# Changing the loops of an antibody Fv against a DUF3347 protein

The starting design was an antibody Fv that had no reliably predicted position on its target, a DUF3347 domain-containing protein from Bacteroidota. All structures and binding outcomes described here were computed, and none came from an assay.

Target sequence, possibly one domain of the protein: MQNENQLKSVFDNYFVVKNAMIYSAGNATSIASKELFTAIKNVKMDKPEMDVHMVWMKVVNKIKEDAEHIADTKDKKNQRNHFTTLSKDIYTLINVAKYEVPVYFQFCPMHNGGKGANWVSKENTVKNPYYGSQMLSCGKTVETIK

Starting design: VH: QVQLQESGPGLVKPSETLSLTCTVSGGSVIEDGYFWGWIRQPPGKGLEWIGSIFIRGFPSYNPSLKSRVTISVDTSKNQFSLKMNSMTAADTAVYYCARLRIREDEEDDGITLVSFEYWGQGTLVTVSS VL: QSALTQPPSVSGAPGQRVAISCTGSSAVIGPNNTVHWYQQLPRTAPKLLIYGNHKRPSGVPDRFSGSQSGTSASLVITGLQPEDEADYFCQSFILSYMYAVFGTGTKVTVL

This is the structural model for those sequences.
Amino acid sequence: MQNENQLKSVFDNYFVVKNAMIYSAGNATSIASKELFTAIKNVKMDKPEMDVHMVWMKVVNKIKEDAEHIADTKDKKNQRNHFTTLSKDIYTLINVAKYEVPVYFQFCPMHNGGKGANWVSKENTVKNPYYGSQMLSCGKTVETIK
Amino acid sequence: QVQLQESGPGLVKPSETLSLTCTVSGGSVIEDGYFWGWIRQPPGKGLEWIGSIFIRGFPSYNPSLKSRVTISVDTSKNQFSLKMNSMTAADTAVYYCARLRIREDEEDDGITLVSFEYWGQGTLVTVSS
Amino acid sequence: QSALTQPPSVSGAPGQRVAISCTGSSAVIGPNNTVHWYQQLPRTAPKLLIYGNHKRPSGVPDRFSGSQSGTSASLVITGLQPEDEADYFCQSFILSYMYAVFGTGTKVTVL
Repeated sequence: MQNENQLKSVFDNYFVVKNAMIYSAGNATSIASKELFTAIKNVKMDKPEMDVHMVWMKVVNKIKEDAEHIADTKDKKNQRNHFTTLSKDIYTLINVAKYEVPVYFQFCPMHNGGKGANWVSKENTVKNPYYGSQMLSCGKTVETIK
Repeated sequence: QVQLQESGPGLVKPSETLSLTCTVSGGSVIEDGYFWGWIRQPPGKGLEWIGSIFIRGFPSYNPSLKSRVTISVDTSKNQFSLKMNSMTAADTAVYYCARLRIREDEEDDGITLVSFEYWGQGTLVTVSS
Repeated sequence: QSALTQPPSVSGAPGQRVAISCTGSSAVIGPNNTVHWYQQLPRTAPKLLIYGNHKRPSGVPDRFSGSQSGTSASLVITGLQPEDEADYFCQSFILSYMYAVFGTGTKVTVL
């Protein structure tokens, strides 16, 4: 019971950051990422499954650093850049740590001059976080994580 | 300078599958910032975008054609291709391959620009019994 | 299928000014959907003429200019010359659907 709550808080706060980015609110994104940073710091990985522990140790410092950079700025471009790397590490983590419902790994090729970007969502409906309302429906689900 | 050349049959029978290839020279089919598309033009009519293929092989197709179109890339041959199933007389057209460019327009506050920078010569495909 | 409408033809004498409109809905032309223009000379492939509403690629004469206002874009040719006799197409790309739209095309005739 208690172990699920600690990782759940990291994922829940990631989704809050993603949703803040969808509505193009740099200040709201910064505030949401402060909560994500706090959730990451407060994780206690006491007696986790081996694969969860190994991935957590690989990603924890990286996701913490990205959350802090997103929190420390209101510049949407800088926030988007760090959200790209954050999303890759969250994907790696959520693949081994079970979330309470299926989640969707999504991709849009139009970000960053056509290099593209990924994110994780609780909804199969695409709402692109990198461009706000301008490109809200750009992308598709490339993987369902159960 | 990049050059594009279409190749494939000029005549296709109704209900058959069209297969066209575009050979890229003077550049790479996997070059960053550049992507690949197919456009057709029925005789005496306008241009119709068929589809394009973006990074990681991510395709996007004209909704009216999507059910019967596949665009793919062959990096070993520096080519990309179009396959279109269930051809009809309405599909008679000149088929062009083209290179798309995606860039941010720094003069207009980072607006994303997507244009068809280079075009092949075009190849006429006739669908007839 | 085209959500971009152009007049079917325009004409002018050498030296005159012609303008070609390209109109659509706000979903196709607007602050975030810029317009590009292509020139298609007889029996040739289209060639990029104007991009980003008004920018000229290297080698395009300055007598070609473009603009956009509201849900309409315009290509203007001043000092019309015989070699400008061609079909002209506008194009937009709708980022949210990853969808390219070409205009209906305009034939320019030089009298």

Binder residues are marked HC (heavy chain) or LC (light chain), and unmarked residues belong to the target. Numbering runs sequentially along each chain. Each trial was built on and compared with the best design so far, called the reference.

## Trial 1: HC F54W

HC Phe54 in CDR-H2, whose contacts were unknown without a reliable pose, became tryptophan. Predicted binding was weaker, and the change was dropped. The variant also lacked a clear placement, so contacts could not explain the loss, though the larger indole may have been harder to accommodate.

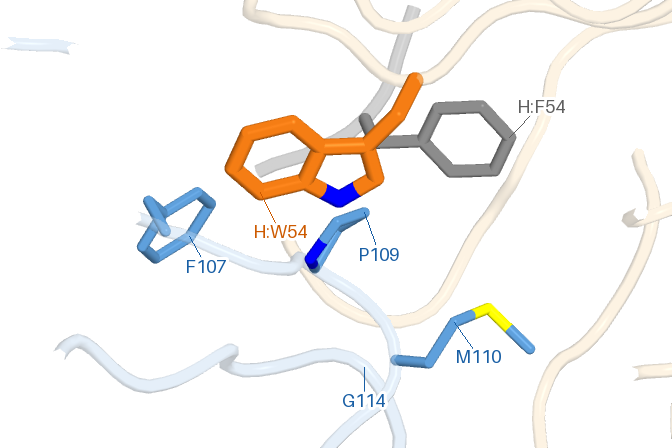
HC F54W, with the old side chain in gray, the new one in orange, and target Phe107, Pro109, Met110 and Gly114 in blue. Dashes in these pictures mark polar contacts in a single prediction; only those that persist from model to model count as bonds in the text.

## Trial 2: HC R56G

Glycine replaced HC Arg56, another CDR-H2 residue with no assignable partners. The variant underperformed the reference in silico. Its position remained uncertain, but glycine allows extra backbone freedom and may have loosened the loop.

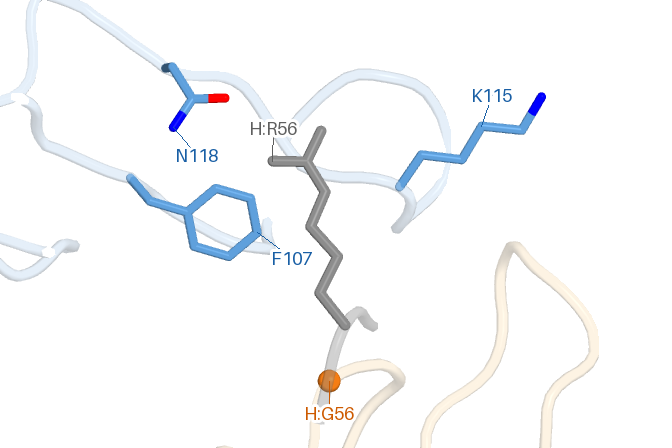
HC R56G, shown with target Phe107, Lys115 and Asn118.

## Trial 3: LC F93I/S96L

In CDR-L3, LC Phe93 became isoleucine and LC Ser96 became leucine; neither had established contacts. Together they gave a predicted loss, with no dependable pose to interpret. Removing either the aromatic ring or the small polar side chain could have been responsible.

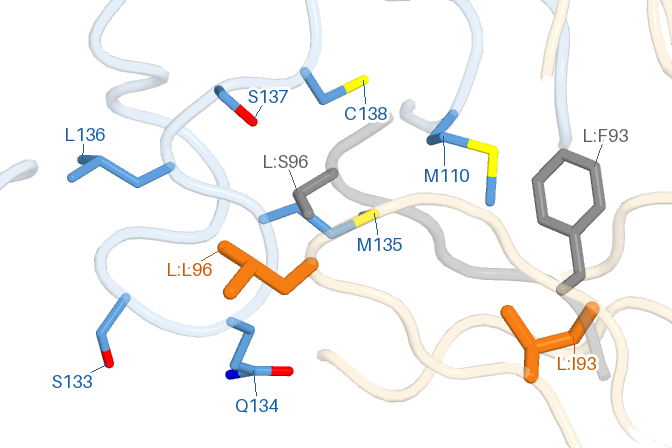
LC F93I/S96L, with target Met110 and the stretch from Ser133 to Cys138.

## Trial 4: HC F58M

HC Phe58 in CDR-H2, its partners undetermined, was changed to methionine. The modelled interaction got weaker, and the placement stayed unresolved. Both residues are hydrophobic, which suggested that the shape or rigidity of the ring mattered.

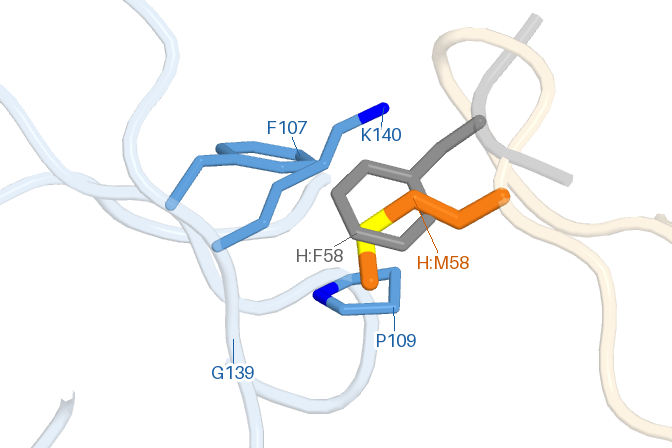
HC F58M, with target Phe107, Pro109, Gly139 and Lys140.

## Trial 5: HC R56G/I102L

This trial paired glycine in place of HC Arg56 with leucine in place of HC Ile102 in CDR-H3. What the original residues touched was unknown. The pair was predicted to be deleterious and yielded no trustworthy contacts. Because the glycine change had already underperformed alone, little could be inferred about leucine.

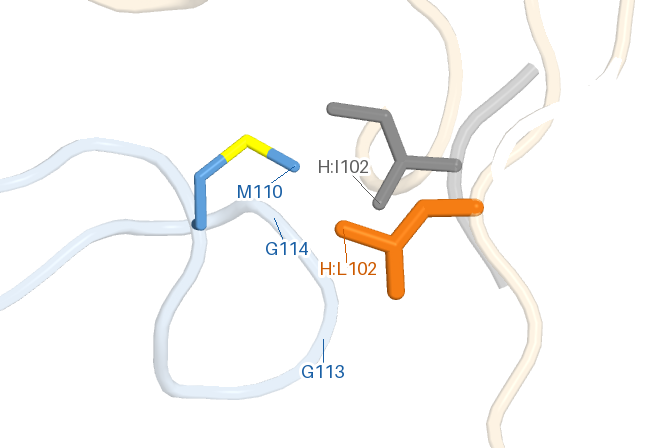
The HC I102L change, with target Met110, Gly113 and Gly114.

## Trial 6: HC I102N

HC Ile102, still without defined contacts, was changed on its own to asparagine. This design underperformed in silico. No reliable geometry emerged, but trading a branched hydrocarbon for a polar amide may have removed useful hydrophobic surface from CDR-H3.

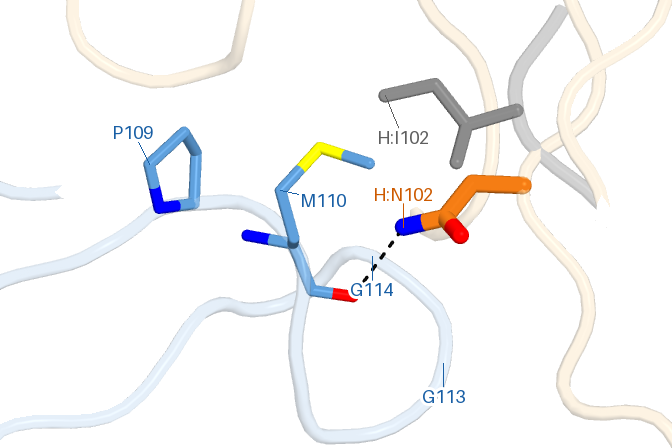
HC I102N, with target Pro109, Met110, Gly113 and Gly114.

## Trial 7: HC F35L/LC M98S

HC Phe35 in CDR-H1 became leucine, and LC Met98 in CDR-L3 became serine. Neither had known target partners. The result was a predicted loss, and the Fv could not be placed with confidence. Both changes trimmed hydrophobic side chains, possibly costing packing, but their effects could not be separated.

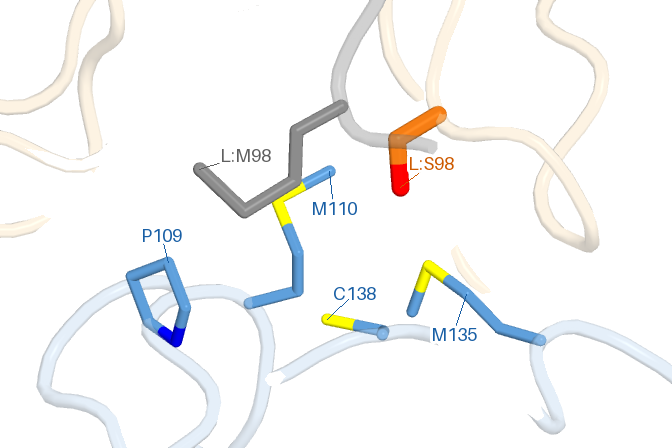
The LC M98S change, with target Pro109, Met110, Met135 and Cys138.

## Trial 8: LC L95F

Phenylalanine replaced LC Leu95, a CDR-L3 residue whose contacts were unresolved. The change was predicted to be neutral and was not kept. This variant did have an interpretable pose, with LC Phe95 resting against Met110, Gln134 and Met135. Methionines make good partners for aromatic rings, yet this packing apparently offered no net advantage over leucine.

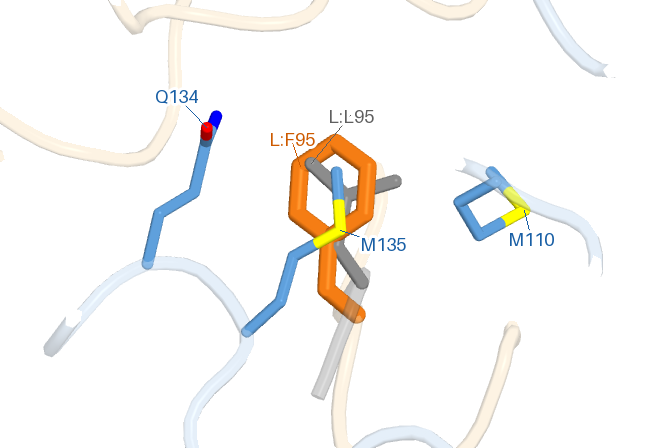
LC L95F, with target Met110, Gln134 and Met135.

## Trial 9: HC R56L

The reference was still the starting design when HC Arg56, its contacts undefined, was changed to leucine. Predicted binding was weaker. With no settled pose, the cause remained open, although a purely hydrophobic side chain may have suited this part of CDR-H2 poorly.

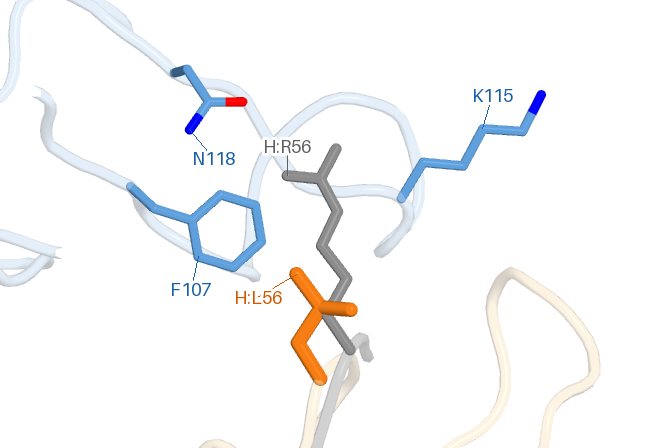
HC R56L, with target Phe107, Lys115 and Asn118.

## Trial 10: HC I30S/LC Y97S

Serine replaced both HC Ile30 in CDR-H1 and LC Tyr97 in CDR-L3, neither of which had assignable contacts. The variant outperformed the reference in silico and took its place.

The Fv now had a defined pose, although neither serine touched the target consistently, so direct contacts did not explain the gain. Smaller, polar side chains may have relieved crowding or let neighbouring loop residues settle. Neither change could be credited alone.

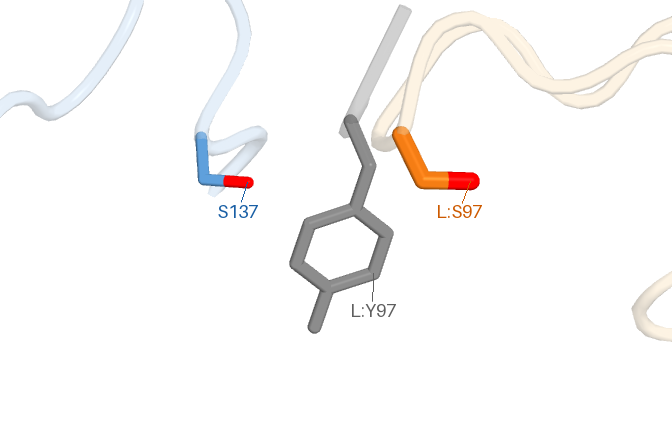
The LC Y97S change, with target Ser137.

## Trial 11: LC S96N

LC Ser96 in CDR-L3 was changed to asparagine. The serine had lain against Leu136 and hydrogen-bonded to Ser137 through its own backbone. The modelled interaction got stronger, and the change was carried forward.

LC Asn96 retained that backbone bond and added a backbone-to-backbone bond with Gln134. Its side chain hydrogen-bonded to the backbones of Leu136 and Ser137 and to the Ser137 side chain. An amide can both donate and accept hydrogen bonds, which probably suited the available peptide groups of this target loop. Elsewhere, HC Arg56 gained a hydrogen bond to Asn118, while HC Asp109 lost its packing with Lys77 and LC Leu95 lost its packing with Met110 and Tyr131.

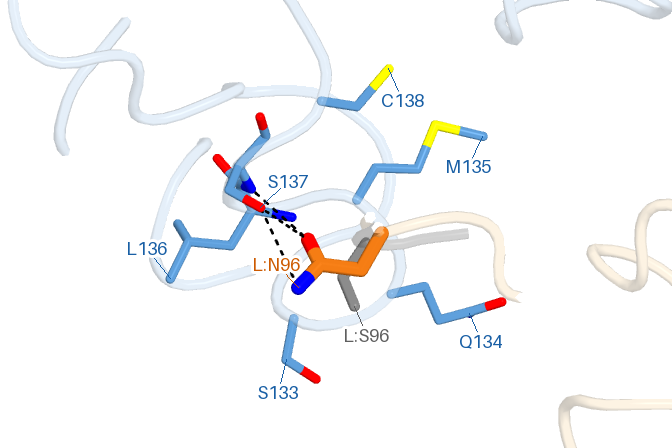
LC S96N, with the target stretch from Ser133 to Cys138.

## Trial 12: LC N32H

LC Asn32 in CDR-L1, which sat against Gln134, became histidine. Predicted binding was far weaker, and the reference stood. The variant no longer had a reliable pose, so no new contacts could be read. The bulkier imidazole ring may not have fitted beside Gln134.

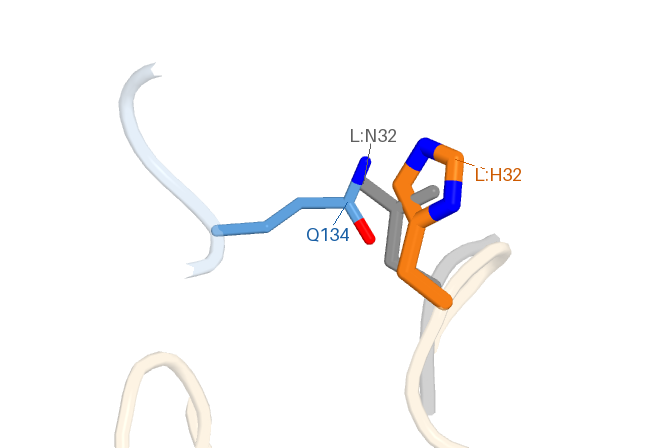
LC N32H, with the variant laid onto the reference pose and target Gln134 drawn.

## Trial 13: HC F35W/I55M

HC Phe35, which contacted Gly114, became tryptophan, while HC Ile55 in CDR-H2, which leaned on Phe107 and Pro109, became methionine. A large predicted loss followed, and both changes were discarded. The placement became uncertain again. Tryptophan might have crowded the target backbone at Gly114, or flexible methionine might have packed less well than branched isoleucine.

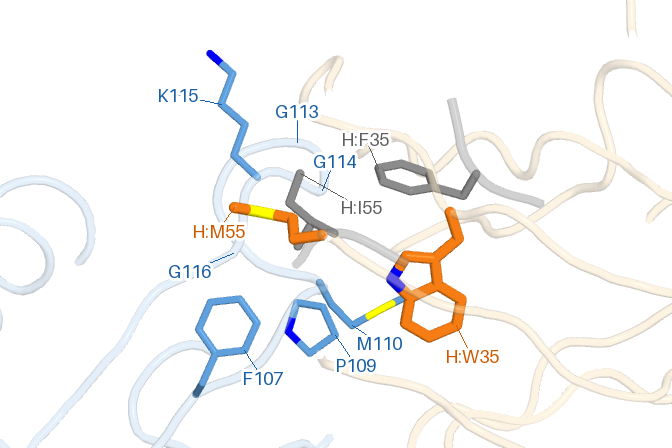
HC F35W/I55M, with target residues including Phe107, Pro109, Gly114 and Lys115.

## Trial 14: HC I55T/R56H

HC Ile55 became threonine and HC Arg56 became histidine. Both original residues touched Phe107; the isoleucine also met Pro109, and the arginine hydrogen-bonded to Asn118. The pair was predicted to be strongly deleterious and was not retained. No dependable pose remained. Reduced hydrophobic surface from threonine or an awkward fit of the histidine ring were possible causes, but neither was isolated.

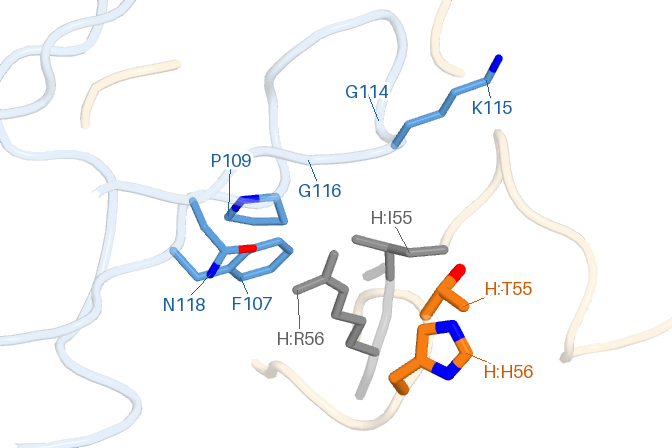
HC I55T/R56H laid onto the reference pose, with target residues including Phe107, Pro109 and Asn118.

## Trial 15: HC R56S/E104R

Serine replaced HC Arg56, the partner of Phe107 and Asn118, and arginine replaced HC Glu104 in CDR-H3, which only grazed Lys77. Predicted binding was far stronger, and this variant became the reference.

HC Ser56 still touched Phe107 but made no bond to Asn118. HC Arg104 hydrogen-bonded to the Tyr130 backbone and lay against Tyr131. Its reach and flat, hydrogen-donating guanidinium group may have outweighed repulsion from nearby Arg80.

Other contacts shifted too. HC Gly33 formed a backbone-to-backbone hydrogen bond with Gly113, HC Phe54 gained contact with Gly114 as HC Phe35 lost it, and HC Ile55 exchanged Phe107 and Pro109 for Lys115. The small serine may have permitted this rearrangement, but the gain could be assigned only to the pair.

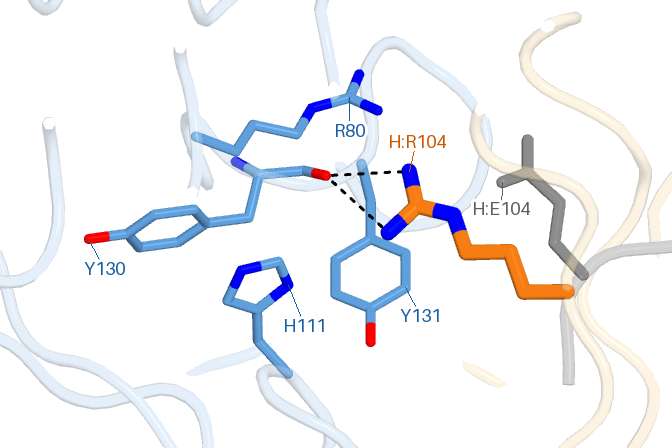
The HC E104R change, with the old binder laid onto the new pose and target Arg80, His111, Tyr130 and Tyr131 drawn.

## The final design

The best design came from trial 15 and carried HC I30S/R56S/E104R and LC S96N/Y97S. It far outperformed the start in silico, although confidence in its predicted interface was only moderate.

Final design: VH: QVQLQESGPGLVKPSETLSLTCTVSGGSVSEDGYFWGWIRQPPGKGLEWIGSIFISGFPSYNPSLKSRVTISVDTSKNQFSLKMNSMTAADTAVYYCARLRIRRDEEDDGITLVSFEYWGQGTLVTVSS VL: QSALTQPPSVSGAPGQRVAISCTGSSAVIGPNNTVHWYQQLPRTAPKLLIYGNHKRPSGVPDRFSGSQSGTSASLVITGLQPEDEADYFCQSFILNSMYAVFGTGTKVTVL

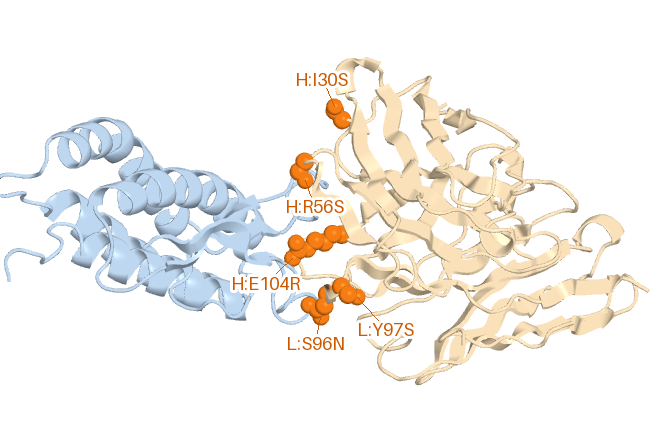
The final complex, with the target in pale blue, the binder in pale orange and side chains that differ from the start as orange spheres.

## What this target wants from a binder

The predictions favored hydrophobic and aromatic side chains around Phe107, Pro109 and Met110. HC Phe54, HC Ile102, HC Val114, LC Phe93 and LC Met98 gathered around Met110, while HC Phe58 covered Phe107, Pro109 and Lys140.

Along the loop from Gln134 to Cys138, they favored compact hydrogen-bonding groups. In the final model, LC Asn96 bonded to Ser137 and the Cys138 backbone, and HC Gly110 and HC Thr112 bonded to Gln134. LC Asn32 and LC Leu95 added packing against Gln134 and Met135, respectively.

Acidic residues met the target's lysines, with salt bridges from HC Asp32 to Lys115 and from HC Asp109 to Lys76. The predictions also favored two pairs of changes: long HC Arg104 reaching Tyr130 and Tyr131 together with small HC Ser56, and HC Ser30 together with LC Ser97, neither in steady target contact.

They argued against histidine at LC position 32 and, in the starting design, against tryptophan at HC 54, glycine or leucine at HC 56, methionine at HC 58 and asparagine at HC 102. Changes to HC Phe35, HC Ile55, LC Phe93 and LC Met98 were tested only in pairs, so the predicted case for preserving each was less certain.